# Designing a Minibinder Against a MOSC Domain-Containing Protein

The target is a MOSC domain-containing protein from an Oceanospirillaceae bacterium, and the binder is a minibinder of 67 residues.

Target sequence: MTIVYLNIGKPEERVDRHGKTFMTGIAKQATSRSLMISSAGVQDDDSYDDVHGKPDSALHVFSHEHYAYFAQRAGAPIAHCSFGENLCVSGFTEHDVCVGDIWQLGDALVQVSMPTERCSTIGRRLHLPKMLDWIHEHMMTGYYLRVLEAGAISAESDIVRIERPVPEWTIDQLNQLLFKQRDRERMQAACGVAELSAQWKDRAWQLYERAGI

Starting binder sequence: SIERRIELIEILQRKIDDTLDDLRDVKEDYDEEKDDEDAEEVFRRRSGLIIEHLMFRAHDVGKALAQ

Computed backbone of the complex, before any changes:
């Protein structure tokens, strides 16, 4: 199981299907450089519209395997780094990874913090208006890492799971609980997990409250 | 700080603009696909998600401004 790409990027101007320009901070390109990562994120990587800061969203991870699925749905190849990921990885899907998992990632120590919240603009950015809907069909959201100990990483760095303190909550299960198979008692249990980001818990209760659950 | 509050309001403003553009795109798609069997359900699901994400951003900005 490996890093396929390490991606960084700066905000760039994009054009929507009506010719209107807009700025996006998720356009990233692969690099072979060794980069420092910390609680502030990845060296030389830019945030756009950051309300929360980065401690629980320092790195975005997306599974390389999902690109084939989305290419099938689109009827065309999916462009590199279409989901804004810093790490495109093989063998670490939402079904394989638990919240709280601790990884040795190159010289850094990181922890899985929460599923990614997908931006509503992804369809406009990709000129694939149904993309958000396709992501939610199988909850192929990706996930975030927080940084426990800063260190250098590169696309050739190893990923080694050192600990799994919360084996009962995969990223997929959290997504199912949030969007598909909502259950107040299970959500209360999930929200008792210290390793799960407070940002996610706040979002979960907003959704449940609005649904009358 | 005042600078941070201005930045947070600008973040919300950009989300509102993005949401309008997304909803216009969903409406156009619906008008082109309205004869499809599931067109109404697709429209409802897509627009609902877009509106939810605006409400998420508004909530987050509101919490940050209150601090």
């Amino acid at each position: 199981m490996t890093i396929v790409y390490l991606n960084i990027g700066k905000p760039e101007e994009r054009v929507d299907r009506h010719g209107k320009t807009f700025m996006t901070g998720i356009a990233k390109q692969a690099t072979s450089r060794s980069l420092m990562i910390s609680s502030a994120g990845v060296q030389d990587d830019d945030s756009y519209d950051d309300v929360h800061g980065k401690p629980d969203s320092a790195l975005h991870v997306f599974s390389h395997e999902h690109y084939a699925y989305f290419a099938q749905r689109a009827g065309a190849p999916i462009a590199h780094c279409s989901f804004g990921e810093n790490l495109c990885v093989s063998g670490f899907t939402e079904h394989d990874v638990c919240v709280g998992d601790i990884w040795q990632l190159g010289d850094a120590l990181v922890q899985v913090s929460m599923p990614t919240e997908r931006c509503s603009t992804i369809g406009r950015r990709l000129h694939l208006p149904k993309m958000l809907d396709w992501i939610h069909e199988h909850m192929m959201t990706g996930y975030y890492l927080r940084v426990l100990e800063a260190g250098a990483i590169s696309a050739e760095s190893d990923i080694v799971r050192i600990e799994r303190p919360v084996p009962e909550w995969t990223i997929d299960q959290l997504n199912q609980l949030l969007f598909k198979q909502r259950d107040r008692e299970r959500m209360q249990a999930a929200c008792g997990v210290a390793e799960l980001s407070a940002q996610w818990k706040d979002r979960a209760w907003q959704l449940y409250e609005r649904a009358g659950i | 700080s005042i600078e941070r509050r201005i930045e947070l309001i600008e973040i919300l403003q950009r989300k509102i603009d993005d949401t309008l553009d997304d909803l216009r795109d969903v409406k156009e798609d619906y008008d082109e696909e309205k004869d499809d069997e599931d067109a109404e359900e697709v429209f409802r699901r897509r627009s609902g998600l877009i509106i939810e994400h605006l409400m998420f951003r508004a909530h987050d900005v509101g919490k940050a401004l209150a601090q």

The complexes here are computed models, and each verdict on binding comes from scoring those models, not from measurement.

## Trial 1: E33L and H59N

The first trial changes two residues of the binder. E33, in the loop between its helices, forms a salt bridge with the target's K130. H59, on helix 2, hydrogen-bonds to D202 and Q206 and packs against Q206. For E33L with H59N, the model expects binding to fall, and by a wide margin, so the starting design remains the parent. The model finds no dependable placement for either new side chain. One likely factor is that leucine has no charge to offer K130.

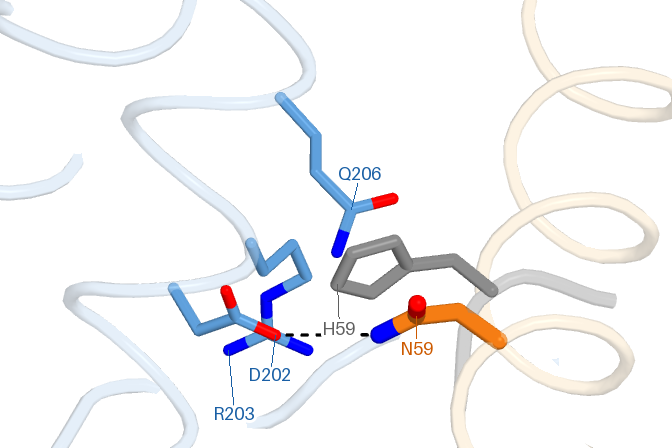
Close-up of H59N near target residues D202, R203 and Q206, with the old side chain in gray, the new one in orange and the target's residues in blue. Here and below, any dashes link polar atoms that lie close in one sampled model; the text goes by what most predictions agree on, which may be fewer bonds.

## Trial 2: D18R and R57F

On helix 1, D18 packs on the target's T121 and pairs its negative charge with R124. On helix 2, R57 packs on V51. The trial mutates them to arginine and phenylalanine. As a variant of the parent, D18R with R57F is predicted to be a much weaker binder of the target, and the parent stays. Neither new residue settles into a reliable position. D18R probably hurts, since it turns an attraction to R124 into a repulsion.

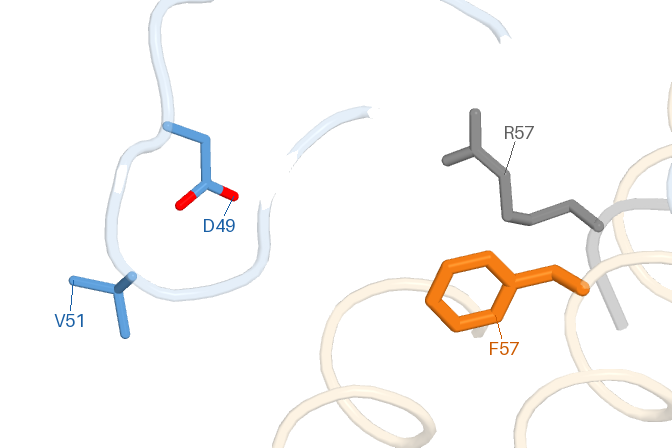
Close-up of R57F near target residues D49 and V51.

## Trial 3: R4L and M55K

R4, near the start of helix 1, uses its side chain to hydrogen-bond to the backbone of D50 and V51 on the target. M55, on helix 2, packs on R210. Here they become leucine and lysine. The predicted grip of the R4L and M55K variant on the target loosens greatly, and the parent is kept. The model gives no trustworthy contacts for either replacement. Leucine cannot make the hydrogen bonds that R4 made, which may account for part of the loss.

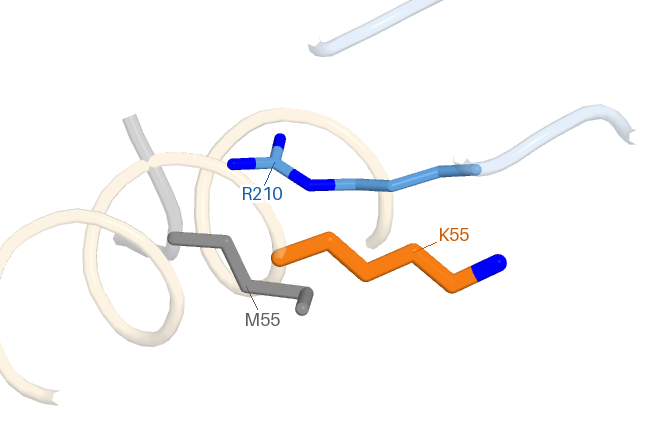
Close-up of M55K near target residue R210.

## Trial 4: K15Y and H59R

K15, on helix 1, hydrogen-bonds to the target's S120. H59, as before, hydrogen-bonds to D202 and Q206. When introduced together into this binder, K15Y and H59R are predicted to impair binding to the target severely, so the parent is unchanged. The new side chains have no well-defined placement. Arginine could in principle pair with D202, so charge does not explain the result, and the contacts leave the cause open.

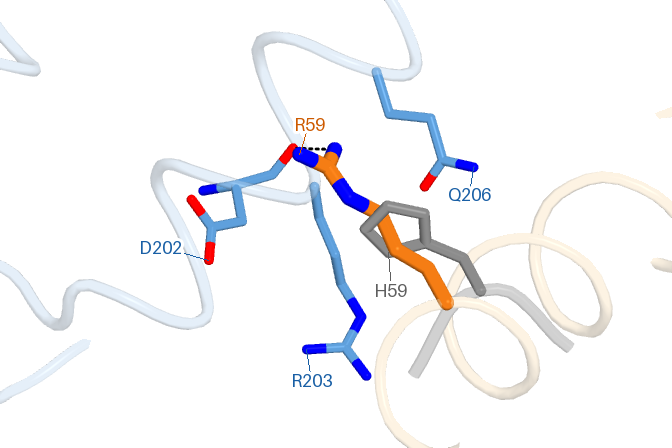
Close-up of H59R near target residues D202, R203 and Q206.

## Trial 5: R45H and R57M

R45, early in helix 2, packs on the target's D133 and forms a salt bridge with it. R57 packs on V51, and this time it becomes methionine. From what the model says, R45H with R57M likely diminishes binding, a plain loss, and the parent stands. Where the new residues sit is uncertain. Histidine is mostly neutral at ordinary pH, so it is probably a poorer partner for D133 than arginine.

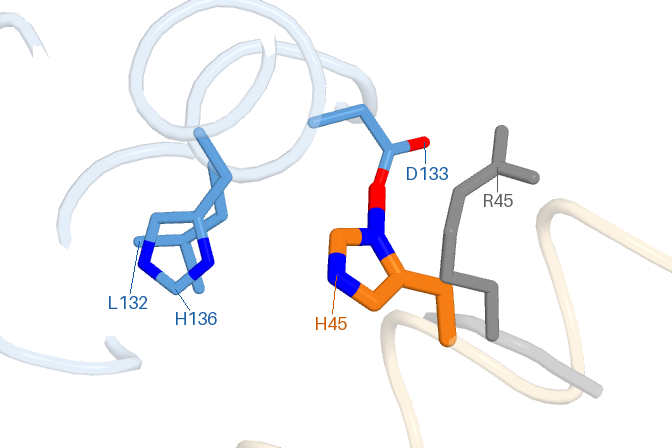
Close-up of R45H near target residues L132, D133 and H136.

## Trial 6: R4W and R14K

R4 hydrogen-bonds to the backbone of D50 and V51. One region further along helix 1, R14 packs on the target's Y48 and forms a salt bridge with D49. For R4W with R14K, the model expects binding to fall sharply, and the parent is retained. It offers no firm position for W4 or K14. Lysine keeps the positive charge that faces D49, so a change of charge at position 14 is not the reason. The trial cannot say how the blame divides.

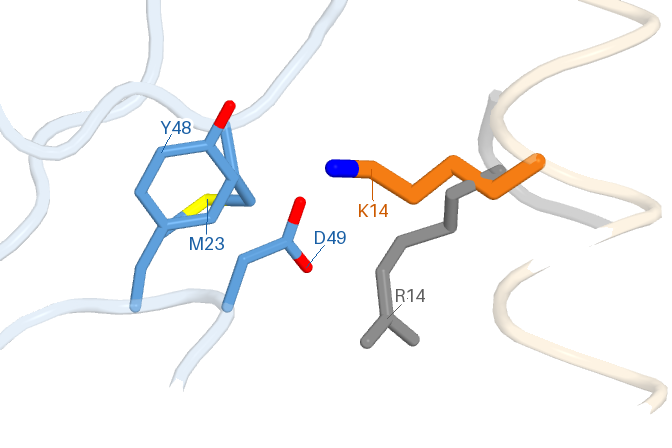
Close-up of R14K near target residues M23, Y48 and D49.

## Trial 7: R4E and R14E

The same two arginines now both become glutamate. As parent residues, they hold the backbone of D50 and V51 and the side chain of D49. As a variant of the parent, R4E with R14E is predicted to be a weaker binder of the target, and the parent remains in place. The modelled positions of both glutamates are unreliable. Negative side chains beside D49 and D50 would be expected to repel them.

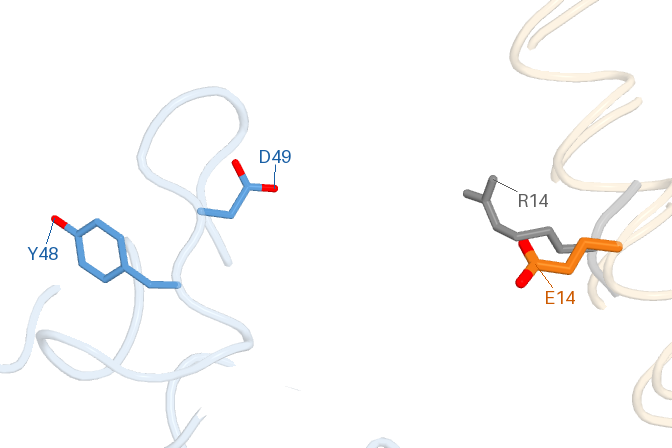
Close-up of R14E near target residues Y48 and D49.

## Trial 8: D25L and A64L

D25, on helix 1, makes a salt bridge to the target's R17, packs on it, and hydrogen-bonds to H18; its own backbone also hydrogen-bonds to R17. A64, late in helix 2, has only a slight contact with V51. Both become leucine. The predicted grip of the D25L and A64L variant on the target loosens, and the parent holds its place. The leucines cannot be placed with confidence. Losing the negative charge opposite R17 is a plausible contributor.

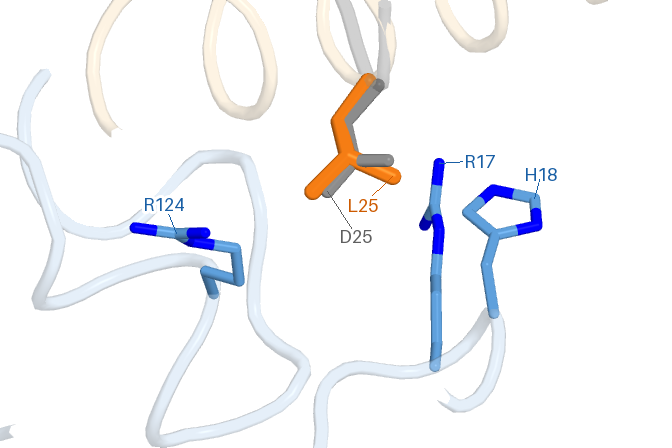
Close-up of D25L near target residues R17, H18 and R124.

## Trial 9: M55Q and F56Y

On helix 2, M55 packs on the target's R210, and its neighbor F56 packs on R203 and L207. The mutations make both positions more polar. When introduced into this binder, M55Q with F56Y is predicted to have about no effect on binding to the target, and the parent is kept. Q55 still packs on R210, while Y56 packs on R203 and Q206. Elsewhere, R46 gains a salt bridge with D133 but gives up its contacts with P129, E52 gains one with R203 but sits near the like-charged E117, and K15 loses its hydrogen bond to S120. These gains and losses may roughly cancel.

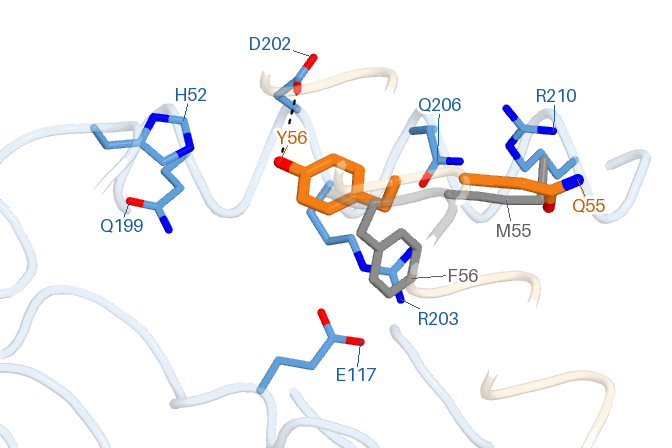
Close-up of M55Q and F56Y near target residues H52, E117, Q199, D202, R203, Q206 and R210.

## Trial 10: F56Y and K63R

F56Y returns, now beside a mutation of K63, which sits near the end of helix 2 and forms a salt bridge with the target's D202. From what the model says, F56Y with K63R likely diminishes binding, and the parent does not change. Neither side chain has a clear modelled position. Arginine keeps the charge of lysine, and F56Y was tolerated alongside M55Q, so the contacts do not explain this loss.

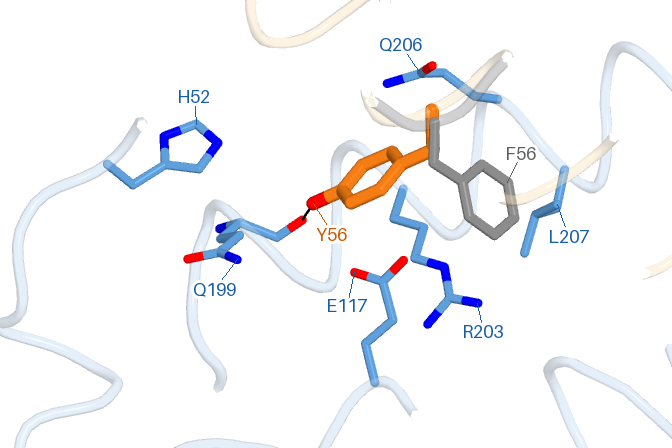
Close-up of F56Y near target residues H52, E117, Q199, R203, Q206 and L207.

## Trial 11: I50R and H53W

I50, on helix 2, makes only a faint contact with the target's S120. One turn on, H53 hydrogen-bonds to the backbone of R118 and S120 and packs on S120 and L132. For I50R with H53W, the model expects binding to rise by a large margin, and this variant becomes the parent.

R50 now forms a salt bridge with D133, hydrogen-bonds to the backbone of P129 and packs on L132. W53 packs on E117, H136, F179 and R203. D25 shifts from R17 toward P129, and D22 loses its salt bridge with R124. The new charge opposite D133 and the broad aromatic surface probably both help, but the trial does not separate them.

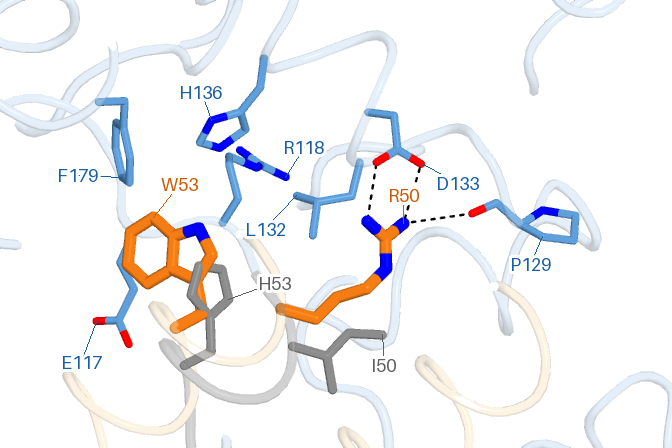
Close-up of I50R and H53W near target residues E117, R118, P129, L132, D133, H136 and F179.

## Trial 12: D21Q and M55Y

In the new parent, D21, on helix 1, forms salt bridges with the target's K20 and R124, although it also lies near the like-charged D16. M55 packs on R210. As a variant of the parent, D21Q with M55Y is predicted to be a far weaker binder of the target, so the parent stays. Q21 packs only on R124, and Y55 still packs on R210. W53 loses H136, and F56 loses F179. Glutamine is neutral and cannot replace the salt bridges, which may be part of the cause.

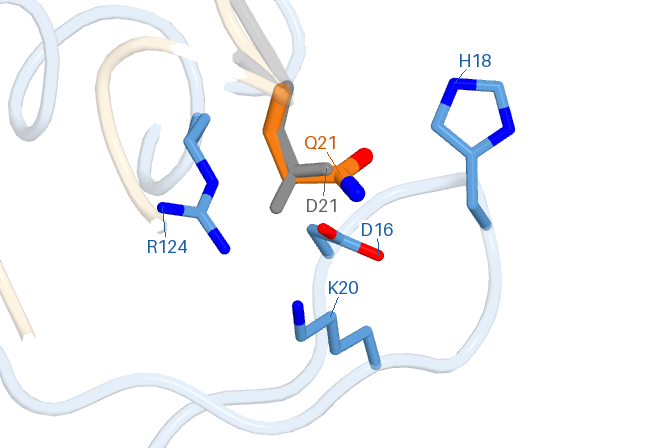
Close-up of D21Q near target residues D16, H18, K20 and R124.

## Trial 13: R50Q and K63P

R50 pairs with the target's D133, hydrogen-bonds to the backbone of P129 and packs on L132. K63 pairs with D202. The predicted grip of the R50Q and K63P variant on the target loosens severely, and the parent is retained. The model reaches no settled arrangement for either residue. Both mutations remove a positive charge that faces an aspartate, a likely source of the loss.

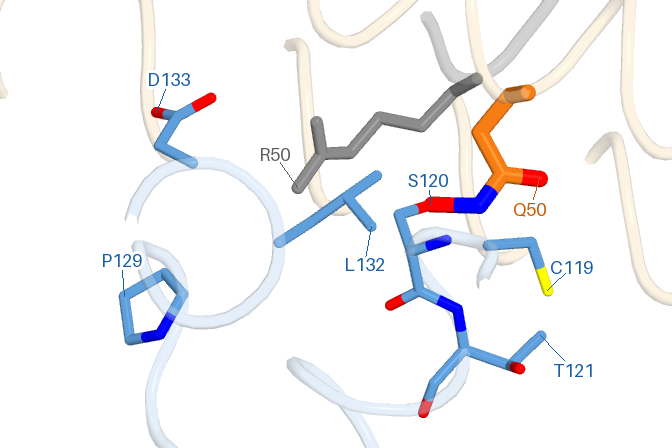
Close-up of R50Q near target residues C119, S120, T121, P129, L132 and D133.

## Trial 14: D18S and W53Y

D18 packs on the target's T121 and forms a salt bridge with R124. W53 packs on E117, H136, F179 and R203. When introduced into this binder, D18S with W53Y is predicted to impair binding to the target badly, and the parent carries on. No contacts can be assigned with confidence to S18 or Y53. Serine brings no charge to R124, which probably costs something; the share owed to tyrosine is unknown.

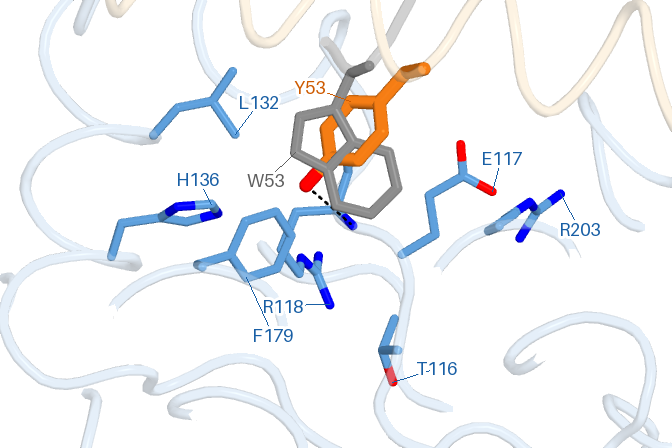
Close-up of W53Y near target residues T116, E117, R118, L132, H136, F179 and R203.

## Trial 15: I11K and L49M

I11, on helix 1, packs on the target's D49 and V51. L49, on helix 2, packs on L132 and H136. From what the model says, I11K with L49M likely diminishes binding by a large amount, so the parent is unchanged. The positions of both new side chains remain in doubt. Methionine is also hydrophobic, so the charge that lysine brings next to V51 is the easier suspect, though not an isolated one.

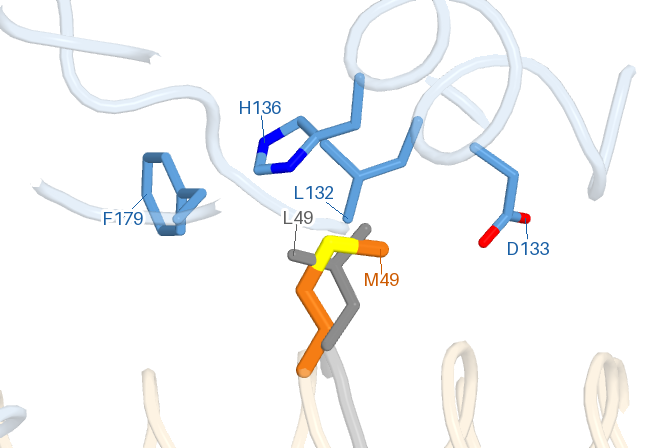
Close-up of L49M near target residues L132, D133, H136 and F179.

## Trial 16: D21E and R57I

D21 forms salt bridges with the target's K20 and R124 and lies close to D16. R57 packs on V51 and, in this parent, pairs with E117. For D21E with R57I, the model expects binding to rise, a plain gain, and this variant becomes the parent.

E21 has only a marginal contact with R124, while I57 packs on C119. Along helix 1, Q13 now packs on H18, K15 on C119, and R14 on F22 instead of Y48. Isoleucine's compact hydrophobic side chain may suit C119, but F57 and M57 came in losing pairs, so hydrophobicity alone is not a sufficient rule.

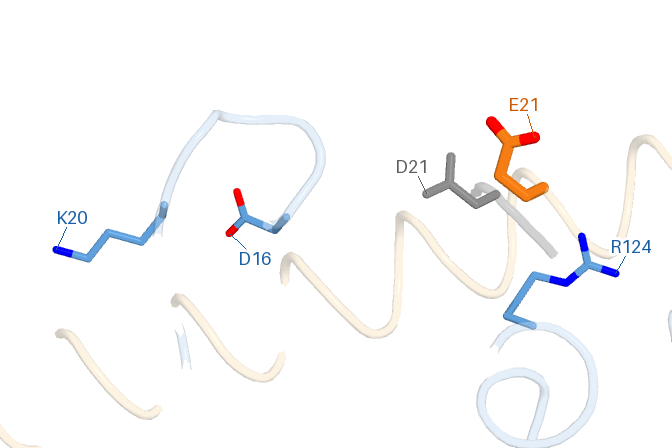
Close-up of D21E near target residues D16, K20 and R124.

## Trial 17: R50L and W53H

R50 still holds the target's D133, P129 and L132. W53 packs on E117, R118, C119, F179 and R203, and its side chain hydrogen-bonds to the backbone of R118. As a variant of the parent, R50L with W53H is predicted to be a much weaker binder of the target, and the parent stays. Neither replacement finds a convincing position. Leucine cannot pair with D133, and that is one probable cost.

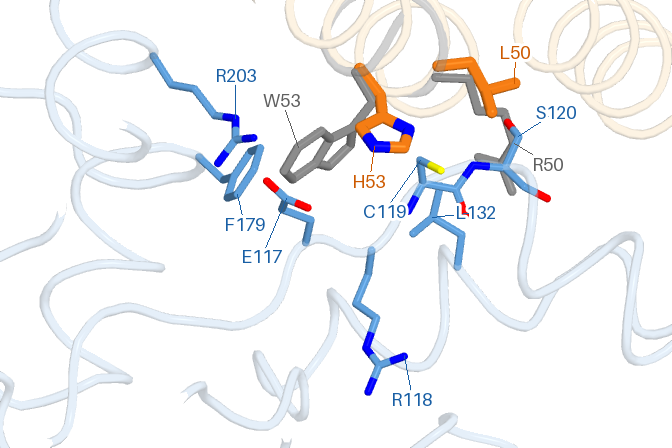
Close-up of R50L and W53H, laid onto the earlier design's pose, near target residues E117, R118, C119, S120, L132, F179 and R203.

## Trial 18: R4M and R50I

R4 hydrogen-bonds to the backbone of the target's D50, and R50 makes its contacts with D133, P129 and L132. The predicted grip of the R4M and R50I variant on the target loosens greatly, and the parent is kept. The binder shifts in the model. M4 has no lasting contact, and I50 packs only on S120. Q13 loses H18, K15 loses C119, and R14 returns from F22 to Y48. Two hydrophobic side chains replace two polar anchors, which plausibly explains much of the loss.

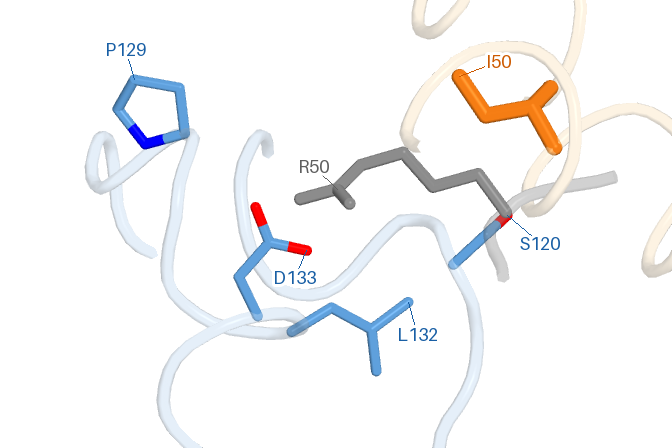
Close-up of R50I near target residues S120, P129, L132 and D133.

## The final design

The best design overall is the parent from trial 16. It differs from the starting binder by D21E, I50R, H53W and R57I, and its predicted binding is far better.

Final binder sequence: SIERRIELIEILQRKIDDTLEDLRDVKEDYDEEKDDEDAEEVFRRRSGLRIEWLMFIAHDVGKALAQ

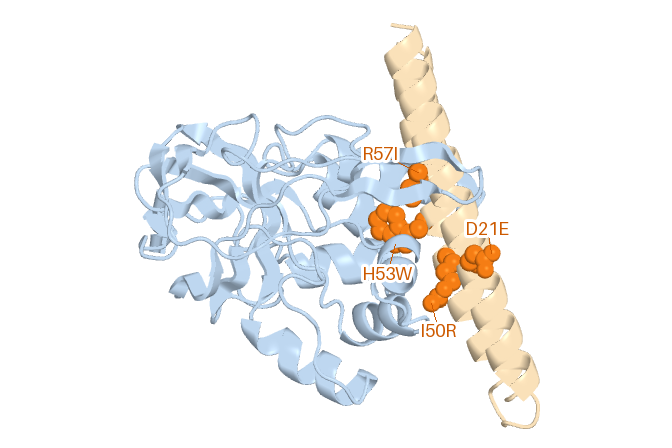
The whole final complex, with the target in pale blue, the binder in pale orange and the side chains that differ from the start as orange spheres.

## What this target wants from a binder

The predictions favor a binder whose charges oppose those of the target. Arginine at position 50 faces D133, and the glutamine, leucine and isoleucine variants there all fall in losing pairs. R4 and R14 serve the region around D49 and D50, where every replacement tried also loses. K63 faces D202, but even K63R sits in a losing pair, so charge is not the whole story. Acidic residues suit the basic patch: D18 and D22 meet R124, and neither D18R nor D18S is favored.

Between these charged contacts, the predictions favor hydrophobic and aromatic surface on helix 2. L49 packs on L132, H136 and F179, and W53 covers F179 and its neighbors; tyrosine and histidine at 53 both appear in losing pairs. Isoleucine at 57 packs on C119 in the final design. Position 55 seems more tolerant, since M55Q with F56Y leaves predicted binding about level.

What to avoid is like charge against D49, D50 or R124, and the loss of the arginine facing D133. Because every trial changes two residues at once, these lessons are best held as expectations about positions, not as proven effects of single mutations.